User: The target is the head-tail adaptor protein from Xanthobacter.

Target sequence: MSAIAALRQRLTHQTCVDLADGAGGTSHAFLSVEQMWGAVETVATEFGVSEERPRAAHGVRITVRAPHTIAPGDRLLLGARVFQVEAVTDADGRGRFSRCHCREEQP

Starting binder: SRLSPAERRVLTEIVRIAPQAARRRGTVEGAKRLLKKMLRNFRGHGSPVAPLSPRAPAIGIEFYEALIAAFDEGDAAVERVVREFLAIVERASQ

The predicted pose of the binder on its target:
Amino acid sequence: MSAIAALRQRLTHQTCVDLADGAGGTSHAFLSVEQMWGAVETVATEFGVSEERPRAAHGVRITVRAPHTIAPGDRLLLGARVFQVEAVTDADGRGRFSRCHCREEQP
Amino acid sequence: SRLSPAERRVLTEIVRIAPQAARRRGTVEGAKRLLKKMLRNFRGHGSPVAPLSPRAPAIGIEFYEALIAAFDEGDAAVERVVREFLAIVERASQ
């Protein structure tokens, strides 16, 4: 629809690596890969099964132009907003655009 | 001229982490595509800290180029590049 035609938001693609700390914990490290134009759309929240949770995880779809190297586990930044990429699918059926299914982190 | 503490931290992080990120792509071709984009980004936007000299950008560029070539050679070559560039960063910080 019109969202694919309106790639006007500047995103930074970062890739994520999980570092084991030797004590059974992990930490995350991110490296910037590239910047790109995209369209960010908020979708309905599906994860709030208890009203006691202090914040809801937000579902967000982000459309970008191919080619790119975005993979599940990576993140996309829009200014201070952080989107964790969970899946990447073909948005247009022709390989020109991808839809990134993301969860937005709260600040 | 020596690397600033911030330049040292950024380059050390890149050297330690970029090979792992590339391996997660699952193929040599995917790893190299990721690293080539990182190299292009590094050339175009530089380090996230302002370098005091051209040395920090040069080390980063040389690292990405060596790492891309090492992925064609195998894990031992990748490990050698990482070890060599950690030493280079340490020497440049002294």
């Amino acid at each position: 629809m019109s969202a694919i035609a309106a790639l006007r938001q500047r995103l930074t693609h970062q890739t994520c690596v999980d570092l084991a700390d030797g004590a059974g914990g992990t930490s995350h490290a991110f490296l910037s890969v590239e910047q790109m134009w995209g369209a960010v759309e908020t979708v309905a929240t599906e994860f709030g099964v208890s009203e006691e949770r202090p914040r809801a995880a937000h579902g967000v779809r982000i459309t970008v132009r191919a080619p790119h190297t975005i993979a599940p586990g990576d993140r996309l930044l829009l200014g201070a907003r952080v989107f964790q990429v969970e899946a990447v699918t073909d948005a247009d059926g022709r390989g020109r655009f991808s839809r990134c299914h993301c969860r937005e982190e709260q600040p | 001229s020596r690397l600033s503490p911030a330049e040292r931290r950024v380059l050390t992080e890149i050297v330690r982490i970029a090979p792992q990120a590339a391996r997660r792509r699952g193929t040599v071709e995917g790893a190299k595509r990721l690293l080539k984009k990182m190299l292009r980004n590094f050339r175009g936007h530089g380090s996230p800290v302002a370098p005091l000299s051209p040395r920090a950008p040069a080390i980063g560029i040389e690292f990405y180029e060596a790492l891309i070539a090492a992925f064609d050679e195998g894990d031992a070559a990748v490990e050698r590049v990482v070890r060599e560039f950690l030493a280079i960063v340490e020497r440049a910080s002294q």

All structures and binding outcomes here are computer predictions rather than measurements. What does swapping the binder's Gln20 to Asn do?

Advisor: The modelled interface holds about level. Gln20, in helix 1, rests against the target's Val17, which the shorter Asn only grazes. The parent sequence stays.

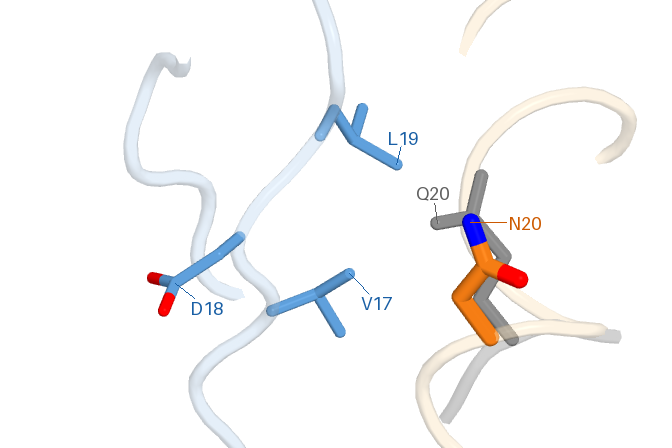
Gln20 to Asn, with the old side chain gray, the new one orange, and target Val17, Asp18 and Leu19 blue. Only one of the repeated predictions is pictured each time, with dashes for its possible hydrogen bonds; a bond that most other predictions lack is treated as absent in the text.

User: What about Ala18 to Ile, in the same helix?

Advisor: This swap is expected to hurt and is dropped. Either residue only brushes target Leu31. Contacts form elsewhere, but binder Ile17 leaves target Ala29 and Leu31, and binder Gln20 leaves target Val17, suggesting that the branched side chain unsettles helix 1.

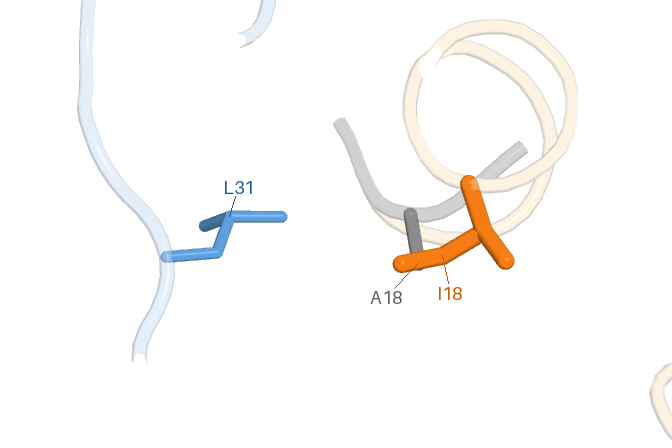
Ala18 to Ile beside target Leu31.

User: And Ile17 to Gly with Asn41 to His?

Advisor: The modelled interface improves, and this becomes the parent sequence. Ile17 lies against target Val17, Ala29 and Leu31. Gly makes little contact, but binder Glu13 and Arg16 now reach target Leu19, perhaps because helix 1 can settle closer. In helix 2, His41 adds target Ser32 to Asn's contacts with Val33 and Glu34. This trial alone cannot separate the swaps.

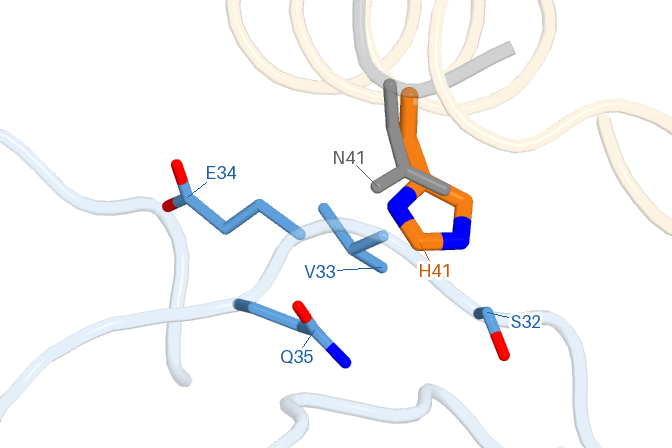
Asn41 to His beside target Ser32, Val33 and Glu34.

User: What if Arg16, Gln20 and Arg24 all go to Glu?

Advisor: That is computed to be highly unfavorable, with no reliable pose. The original residues hydrogen-bond to the target backbone at Ala20, Asp18 and Cys16, respectively. Glu side chains cannot donate hydrogen bonds, and acidic target residues nearby may repel them.

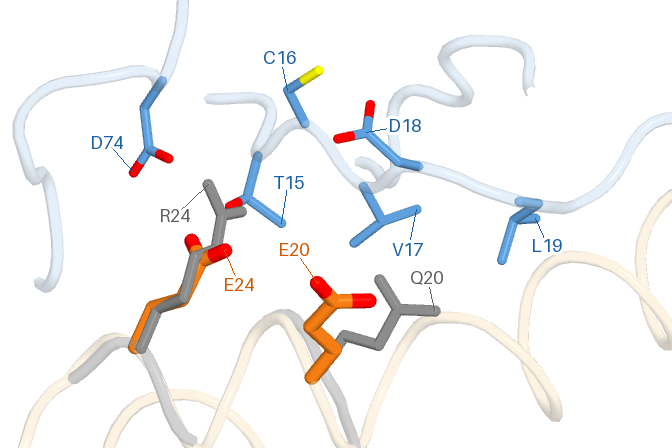
Arg24 to Glu and Gln20 to Glu, overlaid on the parent pose near target Cys16, Asp18 and Asp74.

User: How about Glu13 to Trp with Gly17 to Trp?

Advisor: A much weaker binder is expected, and its placement is uncertain. In the parent sequence, Glu13 lies on target Leu19 and Ala29, while Gly17 skims the neighboring surface. The bulky rings probably lack room there.

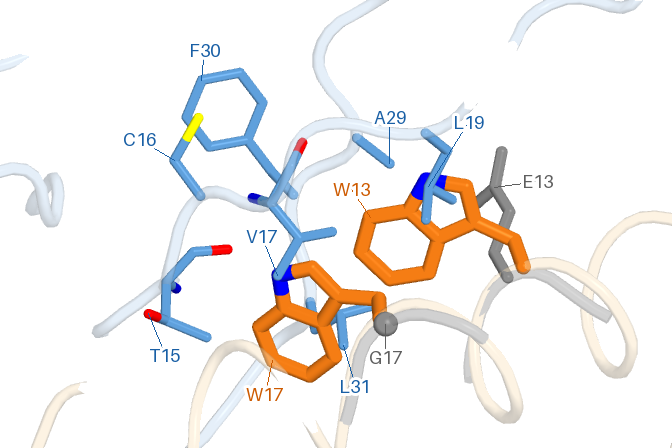
Glu13 to Trp and Gly17 to Trp, overlaid on the parent pose near target Leu19, Ala29 and Leu31.

User: And Gly17 to Ala?

Advisor: Predicted binding hardly changes, so Gly stays. The methyl group turns glancing contacts with target Val17, Leu19 and Leu31 into real packing, but binder Glu13 loses target Leu19. These effects may cancel.

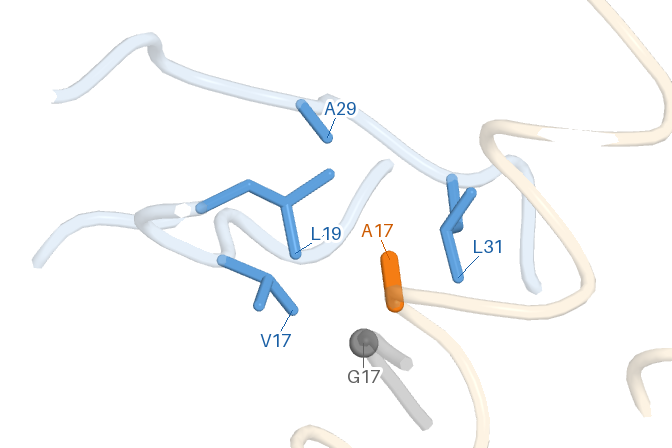
Gly17 to Ala among target Val17, Leu19 and Leu31.

User: What does returning His41 to Asn do?

Advisor: It is expected to help, and Asn41 is carried forward. Asn keeps target Val33 and Glu34 and gives up Ser32, so the contacts do not explain the gain. The parent sequence now differs from the start only by Ile17 to Gly, which isolates that swap as favorable in the predictions.

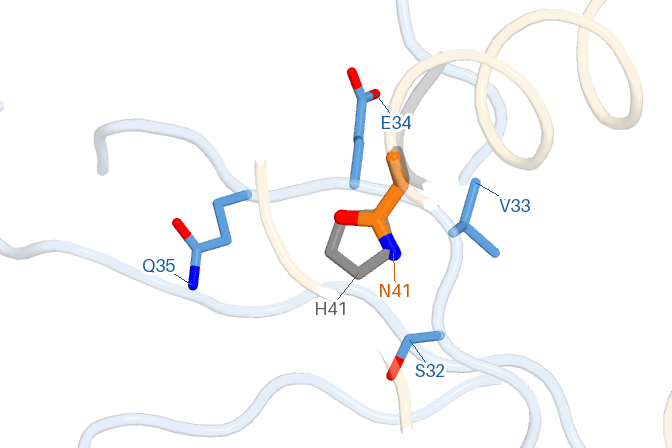
His41 to Asn beside target Ser32, Val33 and Glu34.

User: What about Glu13 to Ser, Gly17 to Asp and Arg33 to Val?

Advisor: The modelled interface deteriorates sharply, and the binder docks differently. Position 13 trades target Leu19 and Ala29 for the Val88 backbone, Asp17 meets target Pro72, and position 33 moves from target Thr69 to His28. A charge at 17 may suit the original hydrophobic patch poorly, though no swap is isolated.

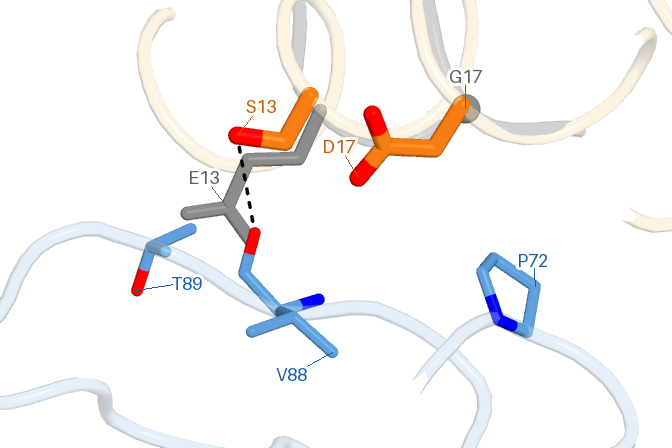
Glu13 to Ser and Gly17 to Asp near target Pro72 and Val88, with the parent binder overlaid on the new pose.

User: And Ile14 to Val with Ala18 to Gln?

Advisor: The pair is computed to be very unfavorable, leaving no dependable pose. Both original residues only graze target Leu31, so their direct contacts do not account for so large a drop.

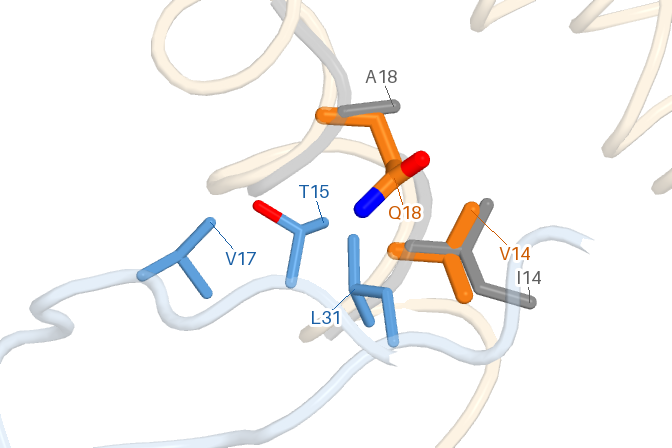
Ile14 to Val and Ala18 to Gln, overlaid on the parent pose near target Val17 and Leu31.

User: How does Gln20 to Ala fare?

Advisor: It is expected to be a weaker binder. Gln20 covers target Val17 and hydrogen-bonds to the Asp18 backbone, and Ala does neither. Since Asn is tolerated in the starting design, an amide may be useful here.

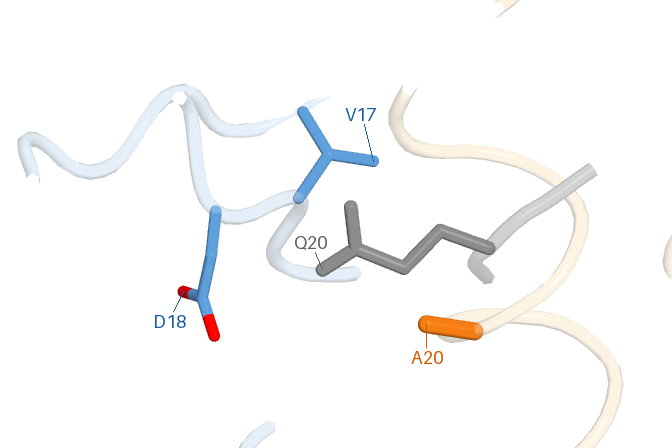
Gln20 to Ala beside target Val17 and Asp18.

User: What about Arg24 to Glu alone?

Advisor: This is expected to hurt badly. Arg24 hydrogen-bonds to target Thr15 and the Cys16 backbone, and forms a salt bridge with target Asp74. Glu finds no lasting partner, the pose shifts, and binder Gln20 loses its hydrogen bond. Reversing the charge probably removes an anchor and adds repulsion.

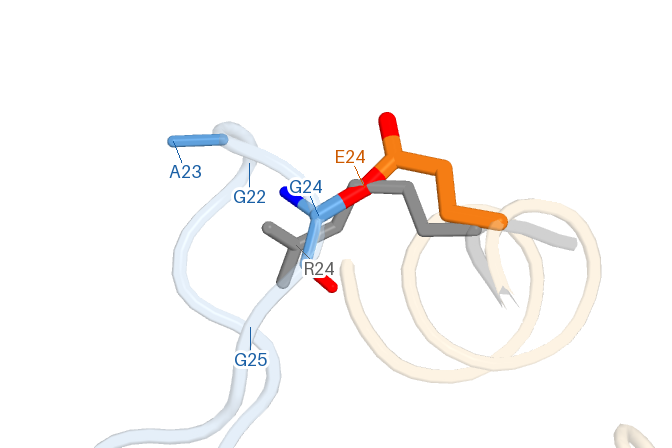
Arg24 to Glu near target Gly22 to Gly25, with the parent binder overlaid on the new pose.

User: And Glu13 to Phe with Ala18 to His?

Advisor: The modelled interface deteriorates greatly. Phe13 extends from target Leu19 and Ala29 onto Val17 and Leu31, and His18 presses on target Leu31. However, binder Gln20 loses its contacts and Lys37 leaves target His68, so the added bulk may displace useful interactions.

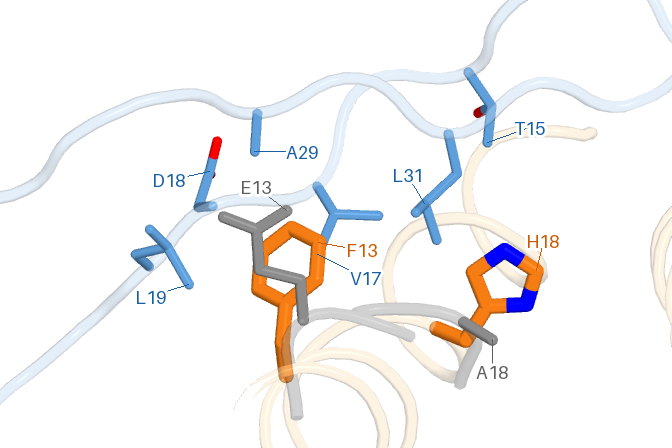
Glu13 to Phe and Ala18 to His beside target Val17, Leu19, Ala29 and Leu31.

User: What happens with Arg25 to Asn and Met38 to Trp?

Advisor: A far weaker binder is predicted, with no settled pose. Arg25 hydrogen-bonds to target Thr15 and pairs with Asp74, while Met38, in helix 2, nestles against target Leu31 and Val33. Asn lacks the reach and charge, and Trp may be too large; either could be responsible.

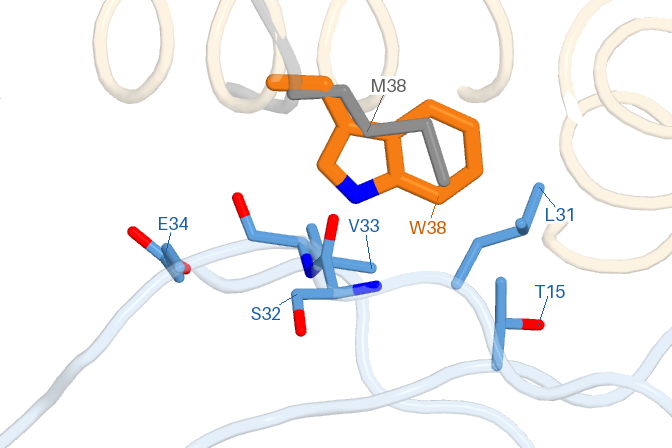
Met38 to Trp, overlaid on the parent pose near target Leu31 and Val33.

User: And Arg25 to Asn with Arg33 to Thr?

Advisor: This too is computed to be strongly unfavorable, and the binder cannot be placed reliably. Shorter, neutral residues replace both Arg25, the partner of target Thr15 and Asp74, and Arg33, which leans on target Thr69. Asn25 is a shared suspect with the previous trial but is not tested alone.

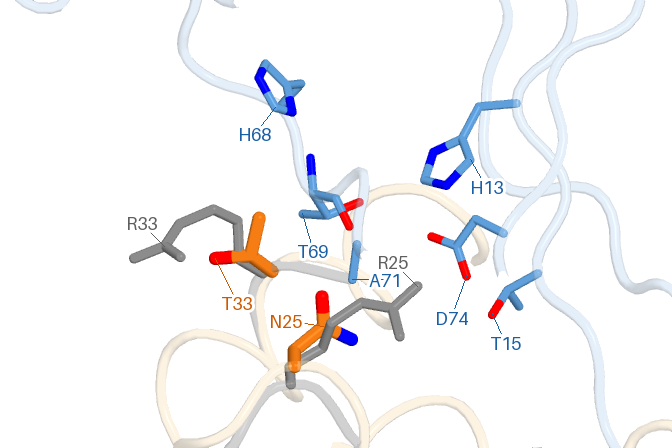
Arg25 to Asn and Arg33 to Thr, overlaid on the parent pose near target Thr15, Thr69 and Asp74.

User: What about Ala18 to Tyr, Arg24 to Ser and Leu34 to Tyr?

Advisor: Together they are expected to hurt severely, and no clear pose emerges. Ser is probably too short to replace Arg24's polar network. The rings may also crowd target Leu31, near position 18, and target Val33 and Thr69, where binder Leu34 sits.

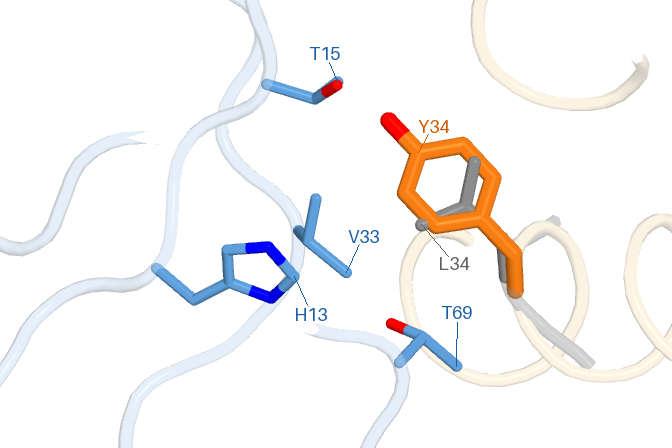
Leu34 to Tyr, overlaid on the parent pose near target Val33 and Thr69.

User: And Gln20 to Met with Asn41 to Ala?

Advisor: The modelled interface deteriorates steeply, leaving the pose unresolved. Met cannot supply Gln20's side-chain hydrogen bond to target Asp18, and Ala offers target Val33 and Glu34 less surface than Asn does. Both losses may contribute.

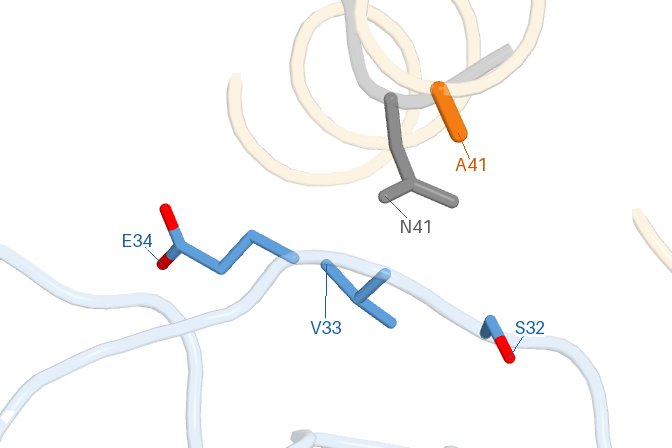
Asn41 to Ala, overlaid on the parent pose near target Val33 and Glu34.

User: How about Ile14 to Glu, Ala18 to Met and Lys37 to His?

Advisor: The computed result is about even, so the parent sequence stays. Glu14 engages target Leu31 more fully than Ile, while Met18 remains peripheral. His37 replaces Lys's salt bridge to target Glu34 with a hydrogen bond and releases target His68 and Thr69. Binder Gln20 also disengages, but new contacts elsewhere with target Thr69 and Pro72 may compensate.

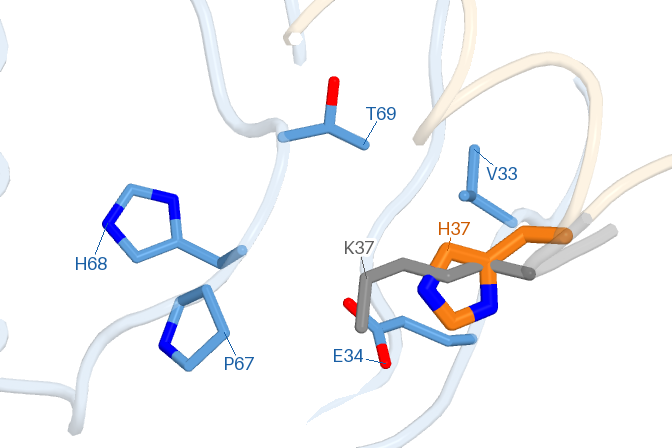
Lys37 to His beside target Val33, Glu34, His68 and Thr69.

User: And Gly17 to Leu with Ala18 to Ile?

Advisor: This is expected to be a much weaker binder. Leu17 gains packing against target Val17 and Leu19, while Ile18 merely skims target Leu31. Binder Glu13, Arg24 and Lys37 lose target Leu19, Thr15 and His68, respectively, as though the extra bulk props the helices away.

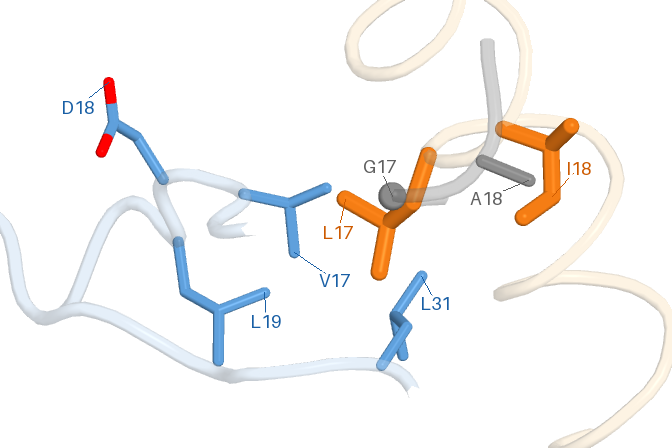
Gly17 to Leu and Ala18 to Ile beside target Val17, Leu19 and Leu31.

User: What about Leu34 to Thr, Gly44 to Glu and Pro57 to Met?

Advisor: The combination is computed to be favorable and is kept. Thr34 gives up Leu's contacts with target Val33 and Thr69, and neither position 44 in helix 2 nor 57 in helix 3 has lasting target contact before or after. Binder His45 and Pro48 now reach target Gln35 and Leu77, while Arg25 exchanges target Thr15 and Asp74 for Thr69, which binder Arg33 leaves. The benefit appears indirect and cannot be assigned to one swap.

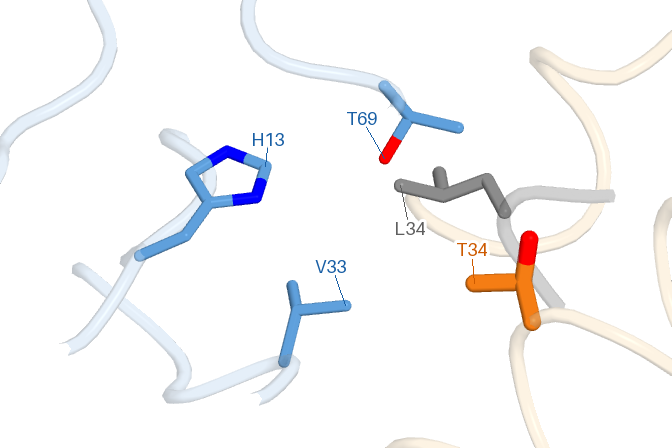
Leu34 to Thr near target His13, Val33 and Thr69.

User: Which design ranks highest, and what does this target want?

Advisor: The best carries Ile17 to Gly, Leu34 to Thr, Gly44 to Glu and Pro57 to Met. Its interface is confidently modelled, and it is expected to be a far stronger binder than the start.

Final binder: SRLSPAERRVLTEIVRGAPQAARRRGTVEGAKRTLKKMLRNFREHGSPVAPLSPRAMAIGIEFYEALIAAFDEGDAAVERVVREFLAIVERASQ

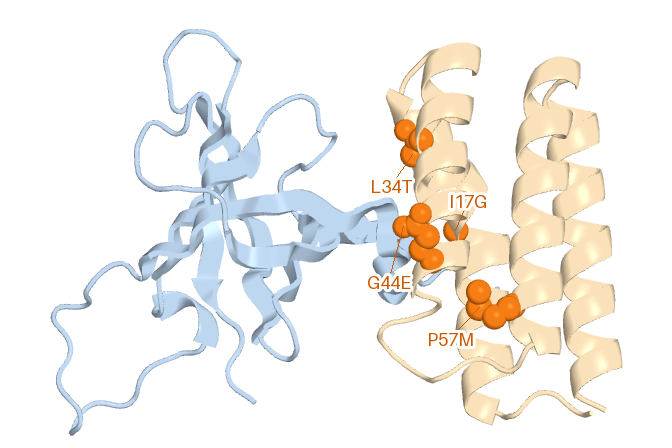
The final complex, with the target pale blue, the binder pale orange and side chains that differ from the start as orange spheres.

The predictions favor a helix 1 that lies close to the target's strands, with Gly or Ala at 17 facing target Val17, Leu19 and Leu31. Long polar side chains surround that spot: binder Glu13 and Arg16 rest on target Leu19, and binder Arg16, Gln20 and Arg24 hydrogen-bond to the target backbone. Single swaps support keeping Arg at 24 and an amide at 20. Arg25 is also a prudent choice, though the best design does without its salt bridge.

On helix 2, the favored design has Lys37 paired with target Glu34, a flexible, hydrophobic Met38 against target Leu31 and Val33, and Asn rather than His at 41. Binder His45 and Pro48 extend the interface.

The predictions argue against Glu at 24, Ala at 20 and Ile at 17 or 18. Combined swaps also cast doubt on aromatic residues at 13, 18 or 38 and on bulk or negative charge at 17. Added packing is not expected to help when it costs the surrounding contacts.